# Substitutions in a minibinder against an ArnR1-like winged helix protein

The target was an ArnR1-like winged helix-turn-helix domain-containing protein from Nitrososphaerota.

Target sequence: MEGGLKMPNNNRTHISIIADILDTARQYSYEGYDEGAPVTHLIRKANVPHRRLSSIVSELKAYGLLSEAPDSKYRISEKGMEFLNSYNQFKGFAESFGLKV

Starting minibinder: NEEKLEKEEFAELMEEFFEIALEILPDKKKGKGKIDEDKKKYLELVDKMINIFEKLAKKKGGDAEELKKEMEELFDKFFKFLIKN

Folding the sequences together gives this model.
């Protein structure tokens, strides 16, 4: 992460990146796609290098939050849905008091 | 001002909180001391966040006790989810 991607507040936390990845995978569940989110869409939404995304995805698979589908696609698991929902509840609760998370 | 500092501290605690939650979440065998250490850290972070949250809720003029109870229930539900898996 250098040069033109100096993030304005440098606060993209590991957990916020995980949440973006899980949310992207969840979005591919809504239109009747059992195939999962293509890795290229995870890269775009997470906005991290492919090597770092691969590491995070491996971590999420080990936690049981994502599962792999054919053709390098990823689906959110039930555990992933529960984790993401909890994260969003805490985030929404904090934001109602003007906190940034 | 104090309110701004409290909000920043809460945000930092939330980041730490979720990082510890991930360490608890996997159903992999860790050393017993490491597992207990992670759970202790989780509870310490919860206590700190609830204390700051209560102060902020009182400043907003709502029913701070009801909001505190809602947040305690969220933390409890989340912890139960983490240890079940």
């Amino acid at each position: 992460m250098e040069g033109g991607l100096k993030m304005p507040n440098n606060n993209r936390t590991h957990i916020s990146i995980i949440a973006d990845i899980l949310d992207t995978a969840r979005q591919y569940s809504y239109e009747g796609y059992d195939e999962g989110a293509p890795v290229t869409h995870l890269i775009r939404k997470a906005n991290v290098p492919h090597r770092r995304l691969s590491s995070i995805v491996s971590e999420l698979k080990a936690y049981g939050l994502l599962s792999e589908a054919p053709d390098s696609k990823y689906r959110i698991s039930e555990k992933g849905m529960e984790f993401l929902n909890s994260y969003n509840q805490f985030k929404g609760f904090a934001e109602s008091f003007g906190l940034k998370v | 001002n104090e309110e701004k500092l409290e909000k920043e501290e809460f945000a930092e605690l939330m980041e730490e909180f979720f990082e510890i939650a991930l360490e608890i979440l996997p159903d992999k065998k860790k050393g017993k001391g490491k597992i207990d250490e992670d759970k202790k850290k989780y509870l310490e972070l919860v206590d700190k966040m609830i204390n700051i949250f209560e102060k902020l809720a009182k400043k907003k003029g709502g029913d701070a006790e009801e909001l505190k109870k809602e947040m305690e229930e969220l933390f409890d539900k989340f912890f139960k989810f983490l240890i079940k898996n």

Nothing was measured at the bench; all structures and effects on binding were computed.

## Step 1: E15K

With E15K, predicted affinity was neither appreciably raised nor lowered relative to the starting design. Glu15, in the binder's first helix, had rested against target Thr13, whereas lysine found no lasting partner. Elsewhere, binder Phe53 picked up target Leu99. Tolerance of a charge reversal suggested that position 15 contributed little. The starting design remained the current lead.

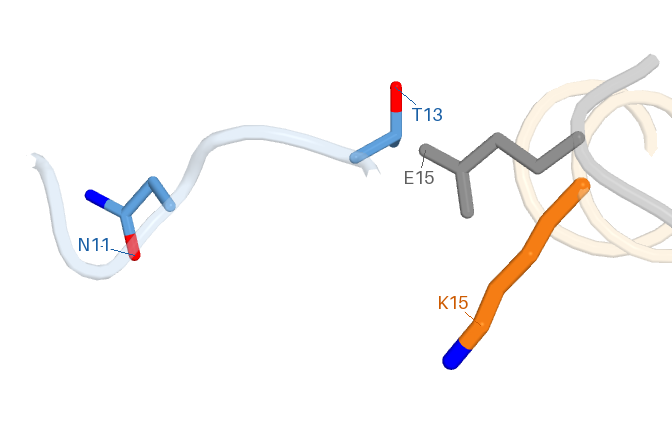
E15K with target Asn11 and Thr13, showing the old side chain in gray, the new one in orange and target residues in blue. In every panel, a dashed line is a polar contact in that particular model; the text counts only contacts that most of the models share.

## Step 2: P26K and L67A

P26K and L67A on the binder sent predicted binding up against the current lead. In helix 1, Pro26 had made no stable target contact, but Lys26 lay against target Tyr63. In helix 3, shortening Leu67 to alanine gave up target Phe93 and kept Phe97.

Proline lacks the backbone NH needed for helical hydrogen bonding, so its removal may have steadied the helix, although neither substitution was tested alone. Both were carried forward.

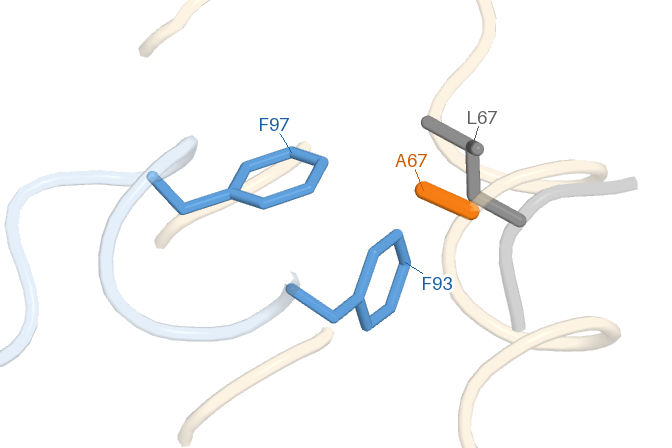
L67A with target Phe93 and Phe97.

## Step 3: F10E and F18L

It seemed from the prediction that F10E with F18L left affinity far lower than the current lead's. Both helix 1 positions kept their target partners: Leu99 for Glu10, and Ile15 and Tyr87 for Leu18. However, binder Lys7 lost target Gly98 and Leu99, and binder Met71 lost target Phe90, while helix 2 gained contacts with target Ala94 and Phe97.

A carboxylate beside leucine and a smaller side chain at position 18 could each have matched this greasy surface poorly. The pair was dropped.

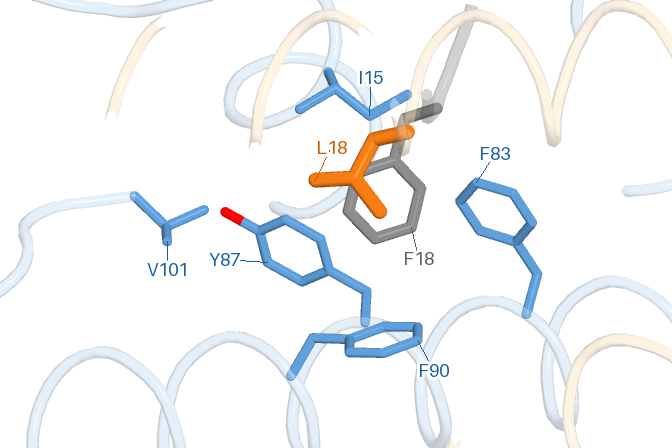
F18L among target Ile15, Phe83, Tyr87, Phe90 and Val101.

## Step 4: F18Y and L25V

The variant with F18Y and L25V behaved in the model as a severely compromised binder, so the current lead stood. Binder Tyr18 still met target Ile15 and Tyr87, while position 25, further along helix 1, traded target Phe83 for Tyr63.

The new hydroxyl may have been costly to bury, and valine is both shorter than leucine and less comfortable in a helix. The modest contact changes did not reveal which mattered more.

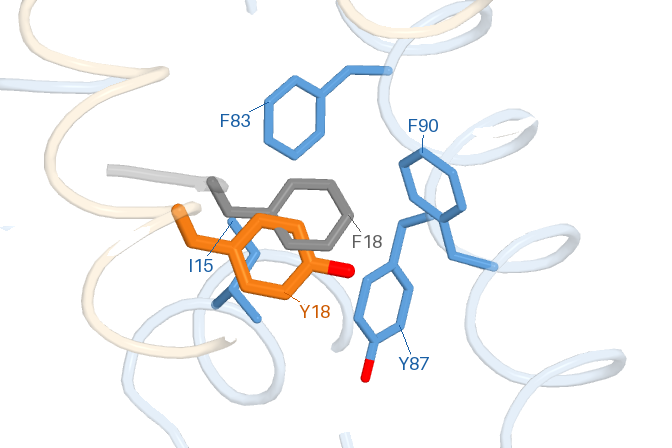
F18Y among target Ile15, Phe83, Tyr87 and Phe90.

## Step 5: A11D and L22Y

Consider A11D with L22Y: relative to the current lead, computed affinity was sharply lowered. Binder Ala11 had only grazed target Lys100, whereas aspartate leaned on it and hydrogen-bonded to its backbone. Binder Leu22 had sat against target Tyr63 and Phe83, but tyrosine left them for target Ile15 and Ile18 and a hydrogen bond to Glu59.

Possibly the new polar bonds could not repay the loss of leucine's fit against the aromatic rings. Neither substitution was kept.

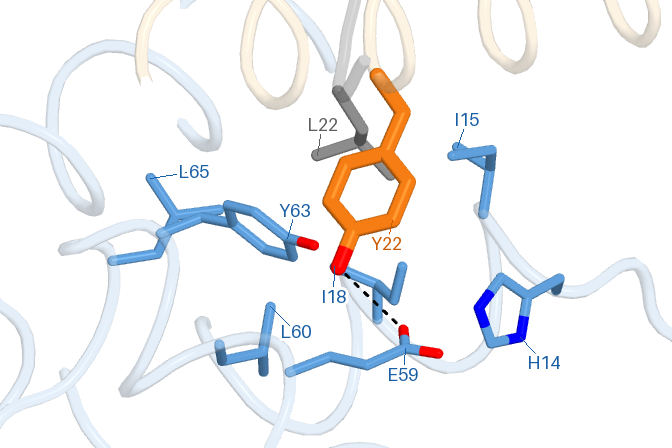
L22Y with target residues including Ile15, Ile18, Glu59 and Tyr63.

## Step 6: E15R and L22M

E15R and L22M on the binder left predicted binding essentially flat, and the current lead was retained. Binder Arg15 touched target Thr13 as glutamate had, and Met22 preserved leucine's contacts with target Tyr63 and Phe83. A flexible hydrophobic side chain apparently could stand in for Leu22, and position 15 again looked indifferent to charge.

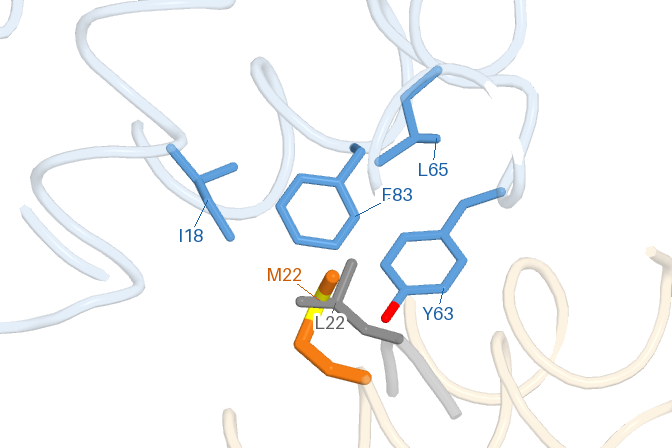
L22M with target Ile18, Tyr63, Leu65 and Phe83.

## Step 7: A11E and K29R

A11E with K29R appeared to leave modelled affinity higher than the current lead's. Binder Glu11 turned alanine's glancing contact with target Lys100 into a firm one, with a hydrogen bond to its backbone. At the far end of helix 1, Lys29 had merely brushed target Ala62. Arginine bonded to that residue's backbone and lay along target Ala62, Tyr63 and Gly64.

Together they may have pinned the helix on either side of its hydrophobic stretch. Asp11 had made the same bond in step 5, which cast suspicion on L22Y there. Both substitutions joined the current lead.

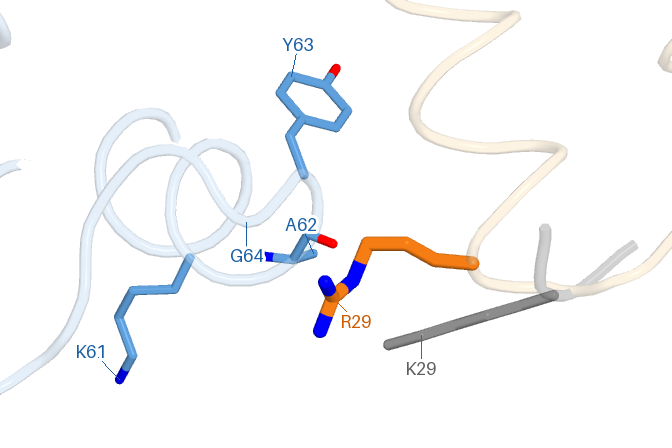
K29R beside target Lys61, Ala62, Tyr63 and Gly64.

## Step 8: L25K and E70G

The variant carrying L25K and E70G was predicted to be a much poorer binder than the current lead. Binder Leu25 had nestled against target Leu65 and Phe83, whereas lysine sat by target Lys79, bringing like charges together. Binder Arg29 also lost target Tyr63. In helix 3, Gly70 hardly reached target Phe93, which glutamate had covered.

Repulsion, lost hydrophobic contact and glycine's tendency to loosen helices were all plausible causes. Both substitutions were discarded.

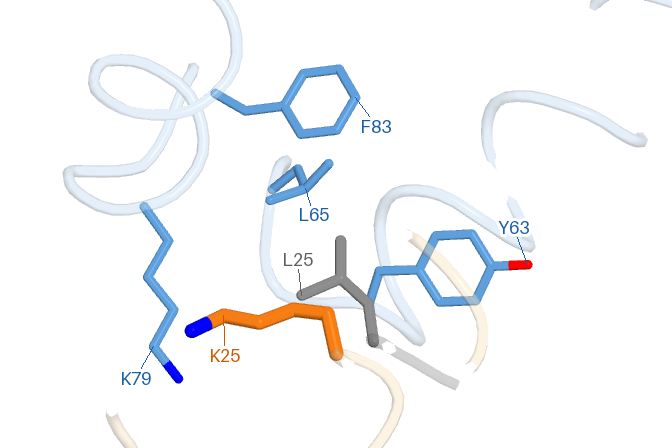
L25K with target Tyr63, Leu65, Lys79 and Phe83.

## Step 9: L25M

With L25M alone, predicted affinity was lowered relative to the current lead. Methionine kept target Leu65 and Phe83 and added Tyr63, and binder Leu22 gained target Ile18. However, the hydrogen bond from binder Arg29 to the backbone of target Ala62 disappeared.

The longer side chain may have nudged this end of the helix out of place, despite touching more of the target. Leu25 stayed.

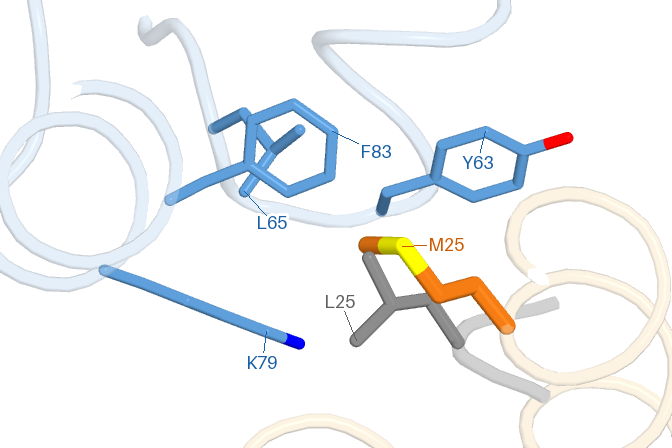
L25M with target Tyr63, Leu65, Lys79 and Phe83.

## Step 10: F81M

F81M on the binder moved computed binding up against the current lead. Near the end of helix 3, Phe81 had rested on target Lys79, Glu82 and Phe83. Methionine kept Glu82 and Phe83, while its backbone hydrogen-bonded to Lys79. Binder Leu82 now reached target Phe83, and binder Lys84 formed a salt bridge with target Glu82 and bonded through its own backbone to target Lys79.

Removing the rigid ring probably let the binder's C-terminal end settle closer. F81M was carried forward.

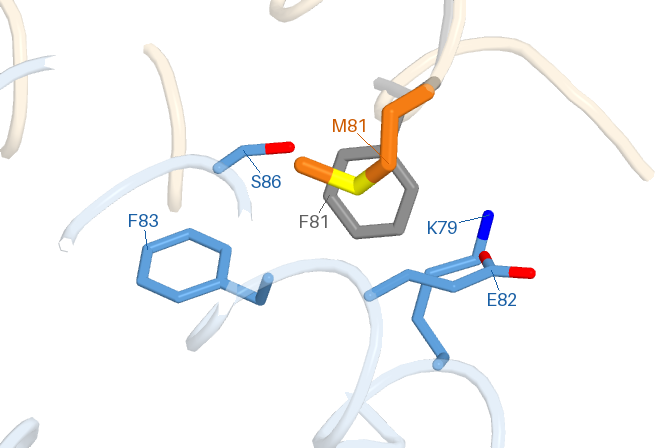
F81M with target Lys79, Glu82, Phe83 and Ser86.

## Step 11: M14F

It seemed that M14F left predicted affinity below the current lead's. In helix 1, phenylalanine kept methionine's contacts with target Phe90 and Val101 and added Tyr87. Binder Phe17 and Leu74 gained target Phe90 and binder Ala57 gained target Phe97, but binder Phe10 lost Phe90.

Another stiff ring may have crowded an aromatic cluster that methionine could bend to fit. Met14 was retained.

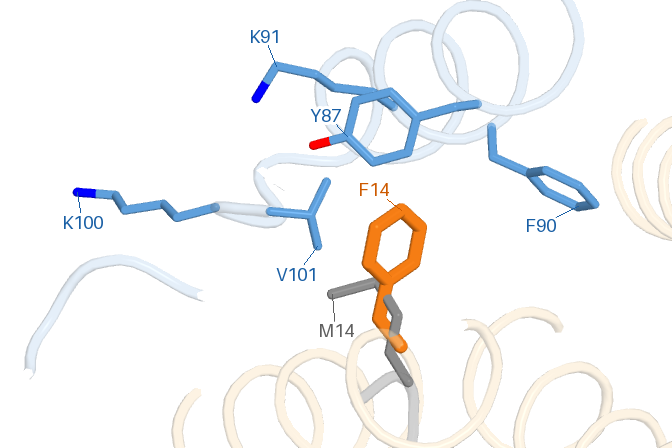
M14F among target Tyr87, Phe90, Lys91, Lys100 and Val101.

## Step 12: M14F and I35L

The variant combining M14F and I35L behaved in the model as a weaker binder than the current lead. Binder Phe14 again added target Tyr87 while binder Phe10 lost target Phe90, and this time binder Lys7 and Leu82 also lost target Gly98 and Phe83, respectively.

Position 35, in helix 2, had no persistent target contact as either isoleucine or leucine. It did not rescue M14F, and neither substitution was kept.

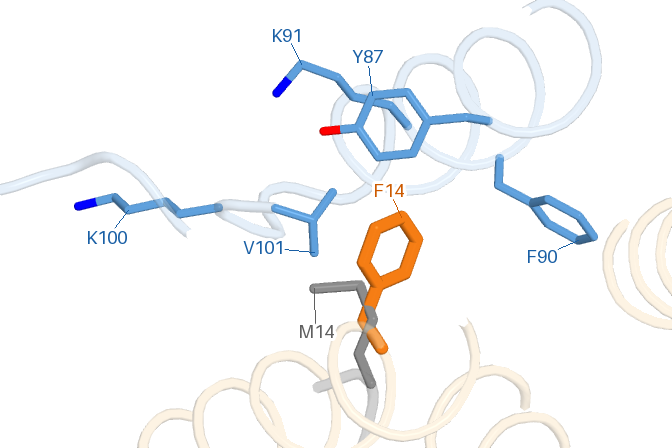
M14F in the double variant, with target Tyr87, Phe90, Lys91, Lys100 and Val101.

## Step 13: M71E

Consider M71E: expected affinity was lowered relative to the current lead. Met71, in binder helix 3, had spanned target Phe90 and Phe93, but glutamate reached only Phe93. Target Phe97 also exchanged binder Ala67 for Ala57.

A carboxylate gives up favorable hydration when it sits among phenyl rings, which likely made it a poor replacement. Met71 stayed.

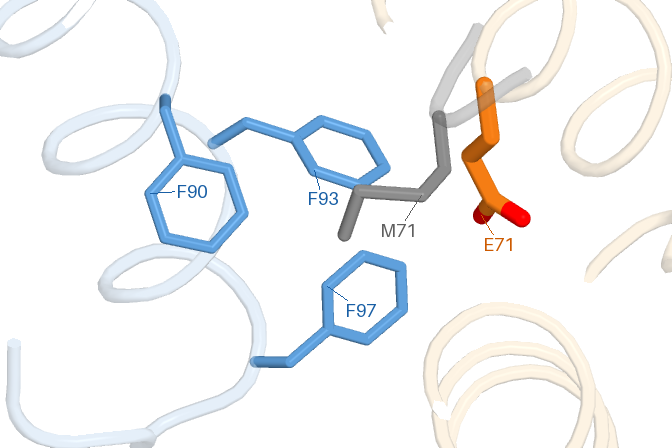
M71E with target Phe90, Phe93 and Phe97.

## Step 14: F10Y

F10Y on the binder brought predicted binding down against the current lead. Binder Phe10 had touched target Phe90 and Leu99, whereas tyrosine held only Leu99. Elsewhere, binder Ala57 and Leu74 gained target Phe97 and Phe90, respectively, and binder Leu25 lost target Lys79.

Since only a hydroxyl had been added, the site appeared to prefer a wholly nonpolar ring, consistent with step 3. Phe10 was kept.

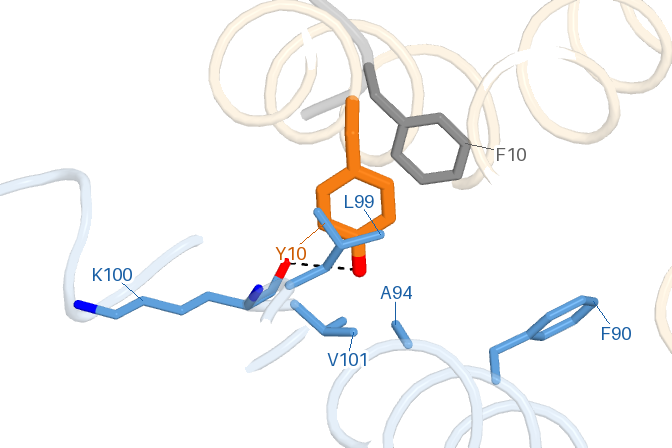
F10Y with target Phe90, Ala94, Leu99, Lys100 and Val101.

## Step 15: E70D and L74K

E70D with L74K appeared to leave computed affinity lower than the current lead's. Glu70 and Leu74, a turn apart on binder helix 3, had both lain against target Phe93, and neither replacement held a target contact. Binder Phe17 and Phe78 gained target Phe90 as binder Phe10 lost it.

Uncovering target Phe93 was a likely cost, whether through the shorter aspartate, the charged lysine or both. The pair was dropped.

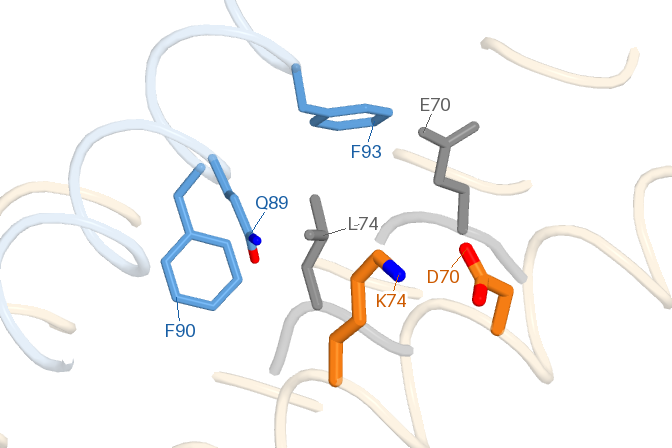
L74K and E70D with target Gln89, Phe90 and Phe93.

## Step 16: F18L and R29V

The variant with F18L and R29V was modelled as a badly compromised binder beside the current lead. Binder Phe18 had bridged target Ile15, Tyr87 and Phe90, but leucine reached only Ile15. Val29 lost arginine's hydrogen bond to target Ala62 and just skimmed Ala62 and Tyr63.

Either loss could have mattered, and a new hydrogen bond from binder Lys77 to target Gln89 did not compensate. Neither substitution was adopted.

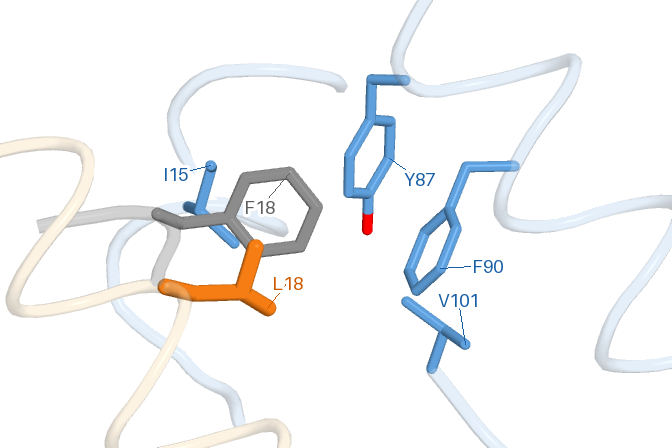
F18L with target Ile15, Tyr87, Phe90 and Val101.

## Step 17: K7L

With K7L, predicted affinity was greatly lowered relative to the current lead. Early in helix 1, Lys7 had stretched along target Gly98 and Leu99, while leucine met only Leu99. Binder Glu11 also lost its hold on target Lys100, hydrogen bond included, and binder Phe10 lost target Phe90.

This part of the helix may have slipped off the target's C-terminal loop, outweighing new contacts made by binder Glu19 and Leu74. Lys7 stayed.

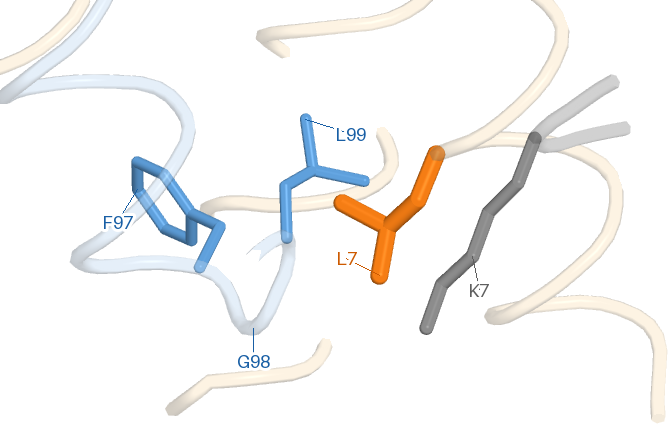
K7L with target Phe97, Gly98 and Leu99.

## Step 18: R29N and A67W

R29N and A67W on the binder took predicted binding down against the current lead. Asn29 kept none of arginine's contacts with target Ala62, Tyr63 and Gly64, and binder Leu25 lost target Leu65 and Lys79. In helix 3, Trp67 added target Phe93 to alanine's contact with Phe97.

Releasing the end of helix 1 was a plausible cause, though the bulky tryptophan could also have contributed. Both were left out.

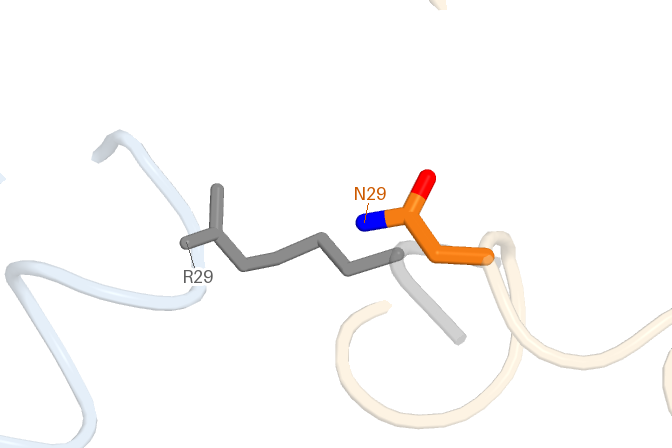
R29N, with the old binder laid onto the new pose and no target residue near enough to be drawn.

## The final design

The best design overall carried A11E, P26K, K29R, L67A and F81M. It was predicted to bind far better than the start, with a confidently modelled interface.

Final sequence: NEEKLEKEEFEELMEEFFEIALEILKDKRKGKGKIDEDKKKYLELVDKMINIFEKLAKKKGGDAEEAKKEMEELFDKFFKMLIKN

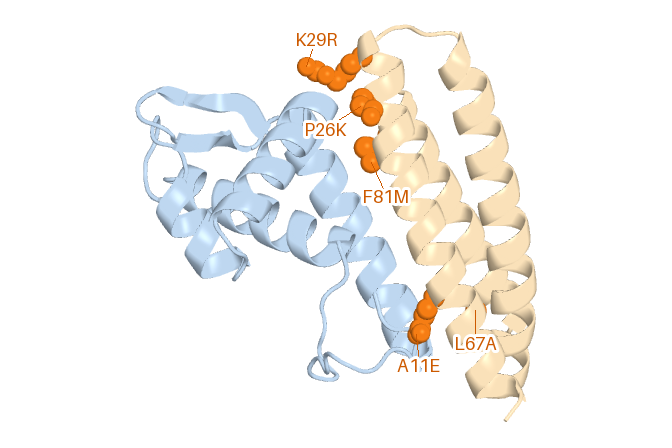
The whole final complex, with the target pale blue, the binder pale orange and side chains that differ from the start as orange spheres.

## What this target wants from a binder

The predictions favored a closely fitted nonpolar face over target Tyr63, Phe83, Tyr87, Phe90, Phe93 and Phe97. On binder helix 1, that meant Phe10, flexible Met14, Leu25, and leucine or methionine at position 22. Phe18 also looked important, although it was only changed alongside other residues. On helix 3, methionine was favored at 71 and 81, with Glu70 and Leu74 covering target Phe93. Binder Phe53, Lys60, Phe75 and Phe78 also lined the interface but were never varied.

At the rim, the predictions favored long polar side chains on the binder: Lys7 and Glu11 along the target's C-terminal loop, Arg29 reaching the backbone of target Ala62, and Lys84 pairing with target Glu82. Binder position 15 tolerated either charge.

They argued against putting charges or hydroxyls into the nonpolar face, placing a ring at binder position 14, or shortening the side chains at 7 and 29. Extra contacts often came with weaker predicted binding when existing ones were lost along the way.